Fitting a small helical binder to a manganese transport regulator

A protein surface that mixes oily and charged groups poses a problem of placement. Nonpolar side chains gain from being covered, while charged ones give up favorable contact with water when a partner buries them. The site considered here, on the manganese transport regulator from Haloferax, sets phenylalanines and leucines beside glutamates and arginines, and a 68-residue minibinder has to accommodate both.

The target sequence is: MEDAVVGIYRLQETTGERVSTSELAAELDVEPPSVSSIFSRLTDRGLIDREPHRPVALTESGREVALRLVRNHRLLETFLVECLGYGWGEVHDECDRLEHHVSRRFTTSLESFLSNPKADPHGDPIPDANLDVPTEREMVHLDTVDEDTTVTIQRILAGDRETLEYLASRGLEPGDTITVEERTPIGLLVVSTATGQPRLPTETARQIICSSK

The starting binder is: MSRFERFFSWFFRIVARVYLGDDDDGDVSEESFDYNFRKGLRFPIFRKLYEKYPELFLEGLRKYVFGQ

In silico complex, binder last:
């Protein structure tokens, strides 16, 4: 139930659109019939707005549940990276284990200890105690950035550890400044980083959120 | 006790409960401390805590085992 609510939130955060059965099934790594059952239960609890055979969206109540969990996760990630030296790509597994064991009181104390961070190490916004999400600067997806344009990576939407570790090894982390060098005819984006010139599939670039200078 | 030390103690207790608590029999002895120390260091979170803050780690583990 909670994993599904957070999954819907993350998918809507990525796309800005309502979430289909197939999208959530892939996100949760479950079969589509399981998702139909999940949607029925979430609807009965008032957490999603659903019509049969159409994509869903979180209700206000569903969004509040999601934001509380997201806040716990992103504060824990910030602590593990900044204070314990976790690698950017390894921190998710530990946070998944710990997030179910922290209280609101602990989370508030952690936030204060970290000096009220607005974003986690991945650049993802951290909901505050009122569940308000910080407003970002003008943001664009890397795949839409014109050639010879320099941008700063603010956030990476890919959630799996292997992808995040690969991007980090190629100089593609939040805070890095990169330049788009070329769009190839075969769907690759060539970028310059401080450490090299990696090539990214367009779909991968779409998951990287940037800001201009 | 500093703000960081109080926070670390609280966090350590949570981590100990998550990773060590499933076979805790309430035994308050040096043998139980040694057992929990060795068991804990099998997990990356404990190794990182010990490497970064060895005195706070040992203090936290002592509080966990001996019930301070």
């Amino acid at each position: 139930m909670e994993d599904a609510v957070v999954g819907i939130y993350r998918l809507q955060e990525t796309t800005g659109e309502r979430v289909s059965t197939s999208e959530l099934a892939a996100e949760l790594d479950v079969e589509p019939p399981s998702v139909s059952s999940i949607f029925s239960r979430l609807t009965d609890r008032g957490l999603i707005d659903r019509e049969p055979h159409r994509p869903v969206a979180l209700t206000e109540s569903g969004r509040e549940v999601a934001l509380r969990l997201v806040r716990n996760h992103r504060l824990l990630e910030t602590f593990l990276v900044e204070c314990l030296g976790y690698g950017w790509g390894e921190v998710h597994d530990e946070c998944d284990r710990l997030e179910h064991h922290v209280s609101r009181r602990f989370t508030t104390s952690l936030e204060s200890f970290l000096s009220n961070p607005k974003a986690d190490p991945h650049g993802d916004p951290i909901p505050d105690a009122n569940l308000d999400v910080p407003t970002e600067r003008e943001m664009v997806h890397l795949d839409t950035v014109d050639e010879d344009t320099t941008v700063t990576i603010q956030r990476i939407l890919a959630g799996d550890r292997e992808t995040l570790e690969y991007l980090a090894s190629r100089g593609l982390e939040p805070g890095d400044t990169i330049t788009v060098e070329e769009r190839t005819p075969i769907g690759l984006l060539v970028v310059s980083t401080a450490t090299g010139q990696p090539r990214l599939p367009t779909e991968t670039a779409r998951q990287i959120i940037c800001s201009s200078k | 006790m500093s703000r960081f030390e109080r926070f670390f103690s609280w966090f350590f207790r949570i981590v100990a409960r998550v990773y060590l608590g499933d076979d805790d029999d309430g035994d308050v002895s040096e043998e139980s401390f040694d057992y929990n120390f060795r068991k804990g260091l099998r997990f990356p979170i404990f190794r990182k805590l010990y490497e970064k803050y060895p005195e706070l780690f040992l203090e936290g583990l002592r509080k966990y085992v001996f019930g301070q």

All structures here are modeled, so every effect on binding is a prediction rather than a measurement. Each variant is compared with its parent, the best design up to that point, and its swaps carry forward only if it improves on that parent. Swaps are always in the binder, which meets the target mainly through its first and third helices.

We can call Y19R a predicted loss for binding. In the parent, this first-helix tyrosine hydrogen-bonds to target E94 and lies against target R97. Arginine forms a salt bridge with E94 but also brings its positive charge close to R97, and binder W10 loses contact with target S109. Repulsion may outweigh the new attraction, a reminder to check all the neighbors of a charge.

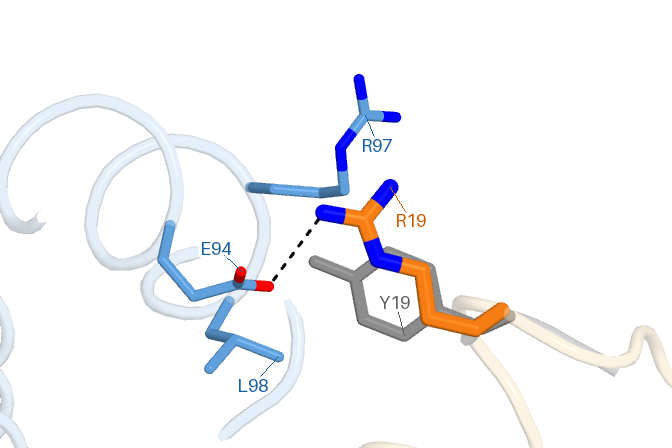
Y19R is shown with the old side chain in gray, the new one in orange, and target E94, R97 and L98 in blue. Here and below, any dashes link polar atoms that lie close in one sampled model; some don't hold up in repeat predictions, and the text doesn't count them.

Taken together, F7Y, F11D and K52L seem to hurt predicted binding severely. Binder F7 and F11 normally cover a nonpolar patch around target F79 and F106, while K52 rests on target L84. The variant cannot be placed reliably on the target. Burying aspartate in that patch is a plausible cause, although the swaps are not tested apart.

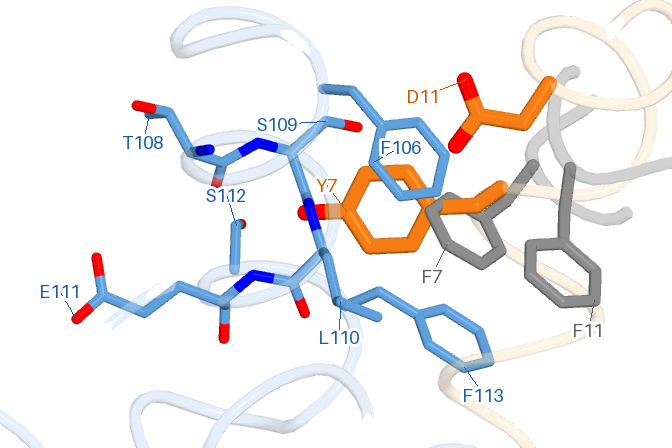
F7Y and F11D are laid onto the parent's pose near target F106, S109, L110 and F113.

The combined I45V and K52R change is neutral for modeled binding. In the third helix, valine keeps isoleucine's contact with target E94, and its backbone hydrogen-bonds to target Y86. Arginine lies on target L84, as lysine does, and adds a hydrogen bond to the backbone of target C83. These extra bonds bring no clear advantage, so the parent stays.

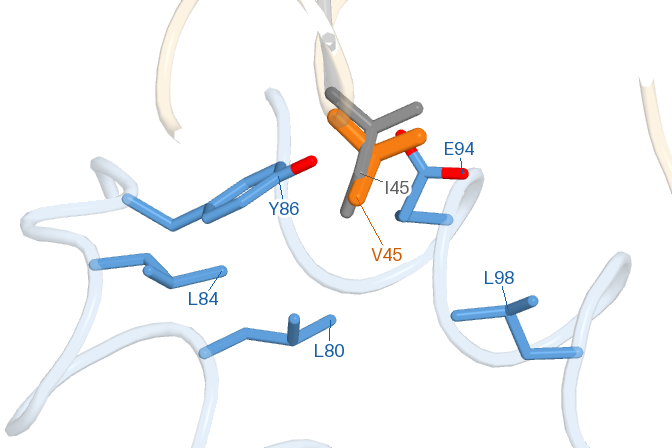
I45V is shown with target L80, Y86, E94 and L98.

The K48N and K52A variant is expected to lose affinity. Asparagine still meets target Y86, but alanine hardly reaches target L84. Lysine has a long hydrocarbon stem beneath its charge, and removing that packing surface may explain the loss, though either swap could be responsible.

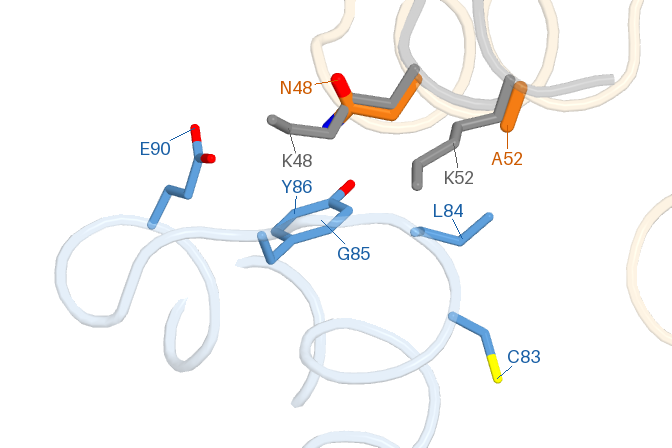
K48N and K52A appear beside target C83, L84, Y86 and E90.

The combination of W10A, Y19S and I45N counts as a large predicted loss, with no dependable bound arrangement. In the parent, W10 spreads across target R105, F106 and S109, while Y19 and I45 both meet target E94. Removing two aromatic side chains and making another position polar probably strips away too much packing at once.

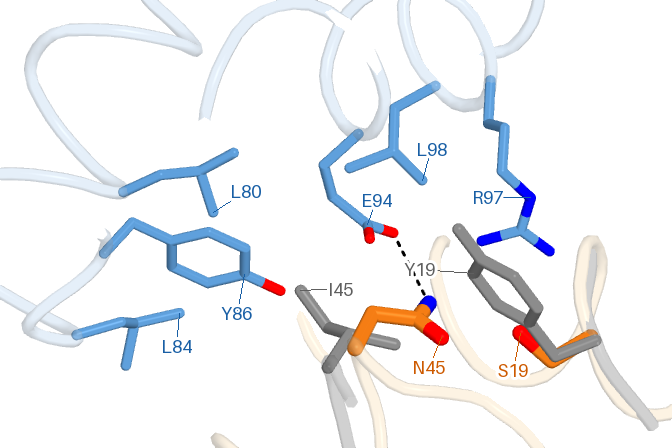
I45N and Y19S are shown near target Y86, E94, R97 and L98.

On its own, I45H appears to hurt computed binding badly. Isoleucine sits against target E94, near target L80 and L98, whereas the histidine variant finds no convincing placement. This isolates position 45 as sensitive, and suggests that the space suits a branched aliphatic group better than a polar ring.

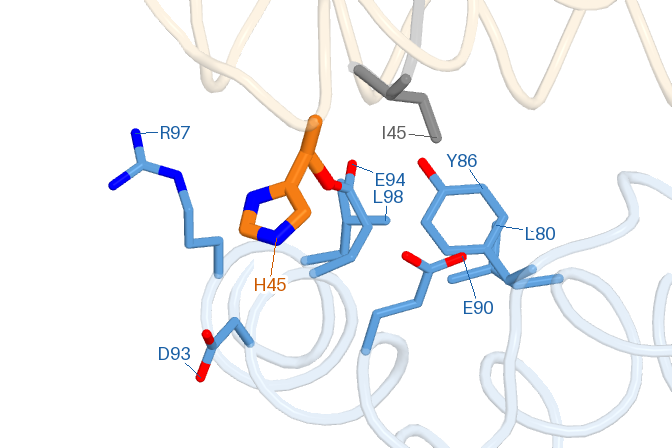
I45H is drawn among target L80, Y86, E94 and L98.

The L58K and K63Q change makes little difference to predicted binding. Both positions lie in the fourth helix, and neither holds a steady contact with the target before or after, which probably explains the tolerance. The starting design remains the parent.

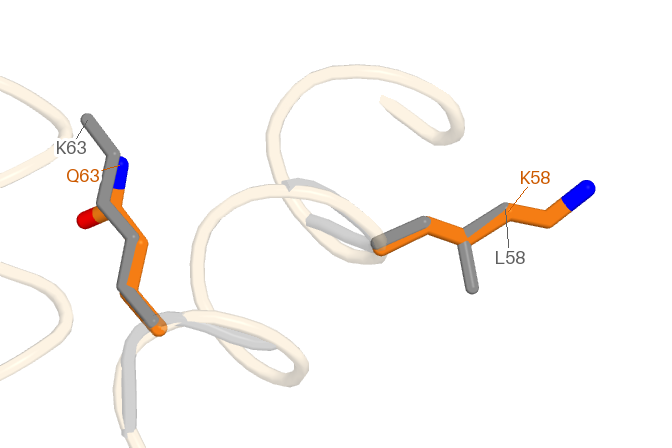
L58K and K63Q are shown with no target residue close enough to be drawn.

The F11Y and K48M variant is predicted to lose a great deal of affinity, and its position on the target is uncertain. The parent's F11 nestles among target F79, L98 and F106, where an added hydroxyl might be buried without a partner. The swap at K48, which ordinarily leans on target Y86, may also contribute.

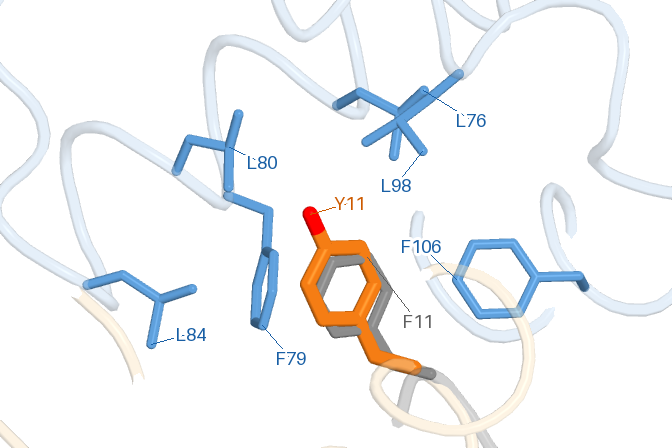
F11Y is shown among target L76, F79, L80, L84, L98 and F106.

We can call F7M a predicted win for binding. Methionine retains the ring's contacts with target F79, F106, L110 and F113 and also reaches S109. One helical turn away, binder F11 gains contact with target L80 and L84. A flexible nonpolar chain may let the whole helix settle more closely than a rigid ring allows. This variant becomes the parent.

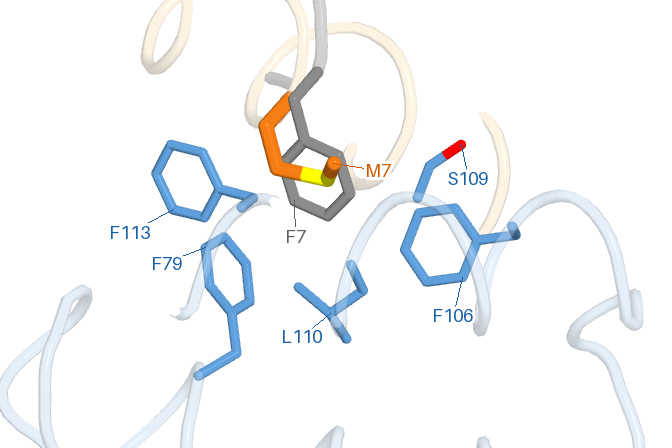
F7M faces target F79, F106, S109, L110 and F113.

As a pair, Y19T and P44F look very damaging to modeled binding, and no reliable complex emerges. In the current parent, Y19 hydrogen-bonds to target E94 and R97, while P44 only grazes target Y86. Threonine is probably too short to replace the tyrosine, but exchanging proline for a bulky ring could also disturb the third helix.

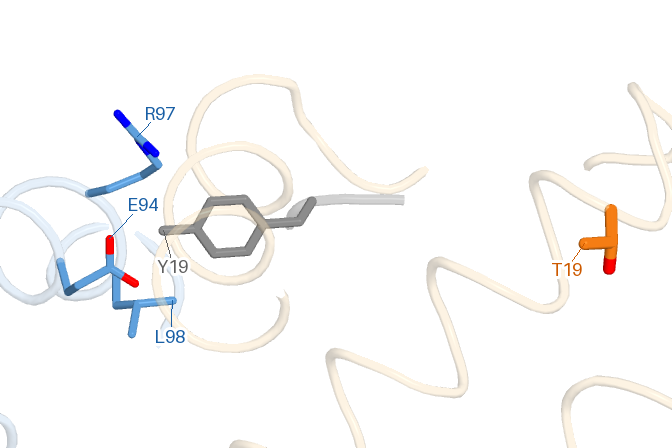
Y19T is laid onto the parent's pose beside target E94, R97 and L98.

The F11L change is neutral for predicted binding. Leucine keeps target F79 and F106 but gives up L80, L84 and L98. Elsewhere, binder K48 gains contact with target L84 and loses a salt bridge to target E90, and binder R3 and Y53 also lose interactions. The contacts do not explain why this costs so little, though leucine does preserve nonpolar character. The parent keeps F11.

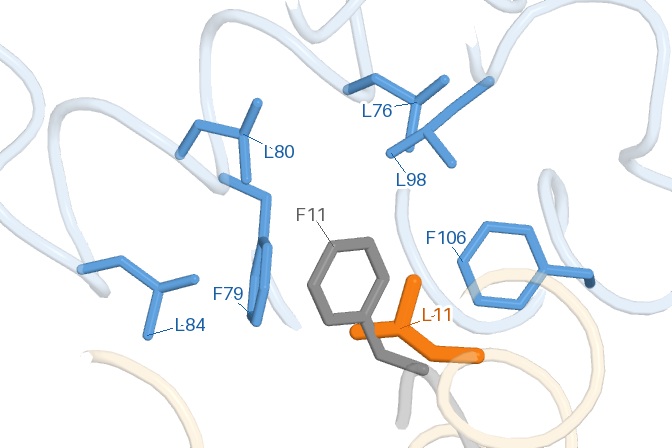
F11L is drawn with target F79, L80, L84, L98 and F106.

The M7V and I45V variant is expected to keep about the parent's affinity. V7 still touches target F79 and F113 but no longer reaches F106, S109 or L110. V45 stays against target E94 and trades packing on target Y86 for a backbone hydrogen bond, while binder R3 gains a hydrogen bond to the backbone of target S112. Gains may offset losses, and neither swap is retained.

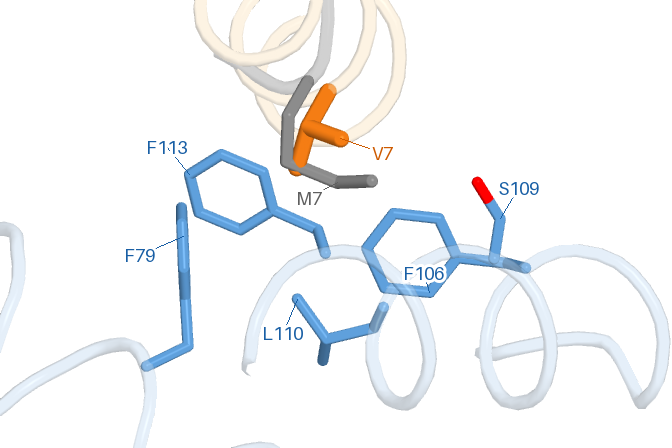
M7V is shown opposite target F79, F106, S109, L110 and F113.

The set of F8L, F46L and L49Y counts as a predicted gain. Position 8 shifts from resting on target L84 to brushing target F79, position 46 has no lasting target contact in either form, and Y49 takes over leucine's place against L84. Binder R3 gains a hydrogen bond to target S112, and binder I45 reaches target L80. The helices may be repacking, but no single swap can take the credit. All three enter the parent alongside M7.

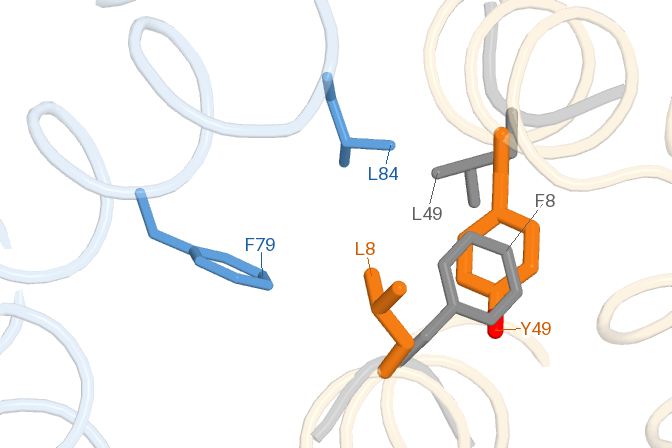
L49Y and F8L appear beside target F79 and L84.

Made together, F4K and P44E seem to help computed binding. Lysine lies against target F113 as phenylalanine does, presumably through its hydrocarbon stem. Glutamate replaces proline's faint contacts with a negative charge near target E90 and E94, which would ordinarily be unfavorable. Binder V18 also loses a backbone hydrogen bond to target R97, and I45 parts from target L80. The contacts do not account for the improvement, but both swaps carry forward.

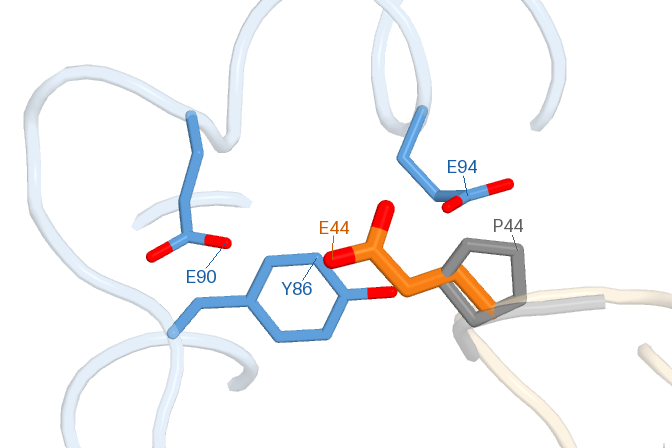
P44E is shown near target Y86, E90 and E94.

The I45V change, now made alone, is neutral for modeled binding. Valine keeps the backbone hydrogen bond to target Y86 and the contact with target E94. It stops packing against Y86, which binder E44 now touches, while binder V15 reaches target L98 and Y19 hydrogen-bonds to target R97. Such adjustments may compensate for the smaller side chain. The parent retains I45.

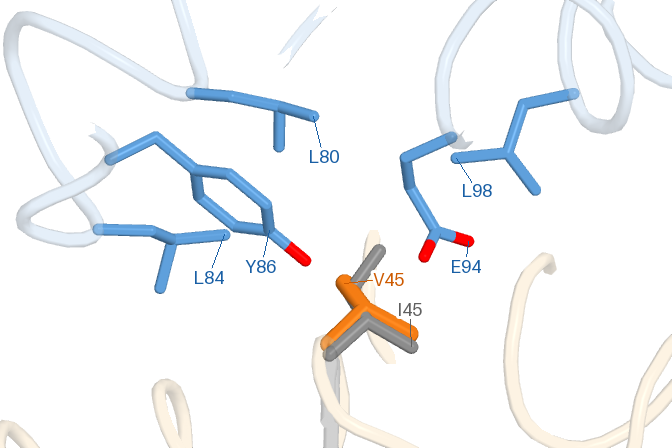
I45V is drawn with target L80, L84, Y86, E94 and L98.

The K4A and M7Y variant is predicted to lose much of its affinity. Alanine still touches target F113. Tyrosine hydrogen-bonds to the backbone of target F106 and L110 but abandons F79, while binder R3 loses its hold on target S112 and F113 and binder F11 leaves target L80. A rigid, polar-tipped ring may unseat the helix, consistent with the earlier variant containing F7Y, although neither case isolates tyrosine.

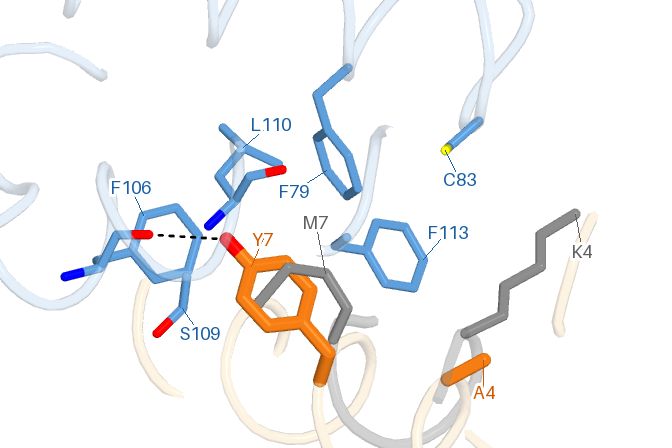
M7Y and K4A are shown with target F79, F106, L110 and F113.

In combination, R3M and V18D appear to weaken predicted binding sharply, leaving no trustworthy bound model. The parent's R3 hydrogen-bonds to the backbone of target S112 and lies on F113, and its V18 rests against target R97 and H101. Methionine lacks arginine's side-chain hydrogen-bond donors, and aspartate is costly to shield from water, so either swap could be at fault.

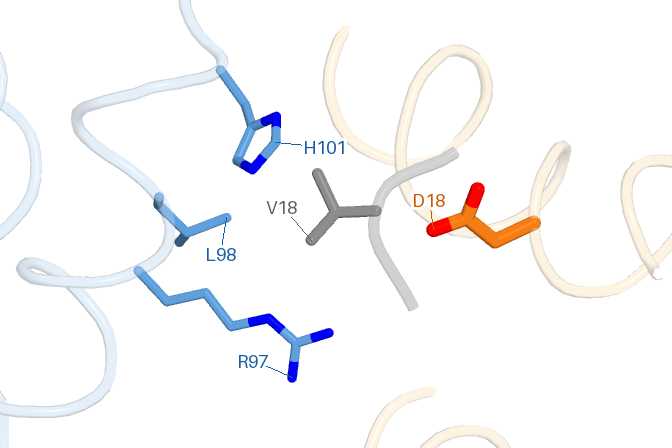
V18D is laid onto the parent's pose near target R97, L98 and H101.

The best design overall therefore carries F4K, F7M, F8L, P44E, F46L and L49Y. It is predicted to bind far better than the starting design, and its interface is modeled with confidence.

Its sequence is: MSRKERMLSWFFRIVARVYLGDDDDGDVSEESFDYNFRKGLRFEILRKYYEKYPELFLEGLRKYVFGQ

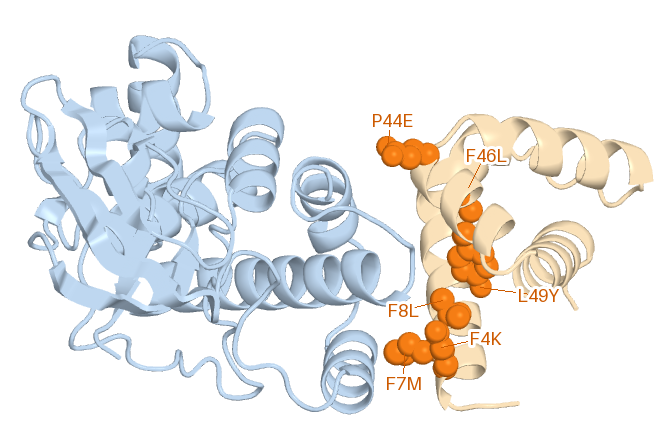
The final complex is shown with the target in pale blue, the binder in pale orange, and side chains that differ from the start as orange spheres.

For this target, the predictions favor a first helix that covers target F79, F106, L110 and F113 with nonpolar groups. Binder position 7 does better with methionine than phenylalanine and tolerates valine, at least alongside I45V. Position 11 accepts phenylalanine or leucine, and W10, I14 and V18 extend the packed face. At its ends, the favored design keeps R3 against target S112 and F113, and Y19 beside the oppositely charged target E94 and R97, where uncharged tyrosine fares better than arginine.

Along the third helix and the loop after it, the predictions favor isoleucine or valine at binder position 45, and long or aromatic side chains at 48, 49, 52 and 53 around target C83, L84 and Y86. They argue directly against histidine at 45 and arginine at 19. Less certainly, because the swaps come in groups, they argue against tyrosine at 7, tyrosine or aspartate at 11, aspartate at 18, and short replacements for W10, Y19, K48 or K52. Throughout, they favor preserving nonpolar fit over adding a hydrogen bond or salt bridge for its own sake.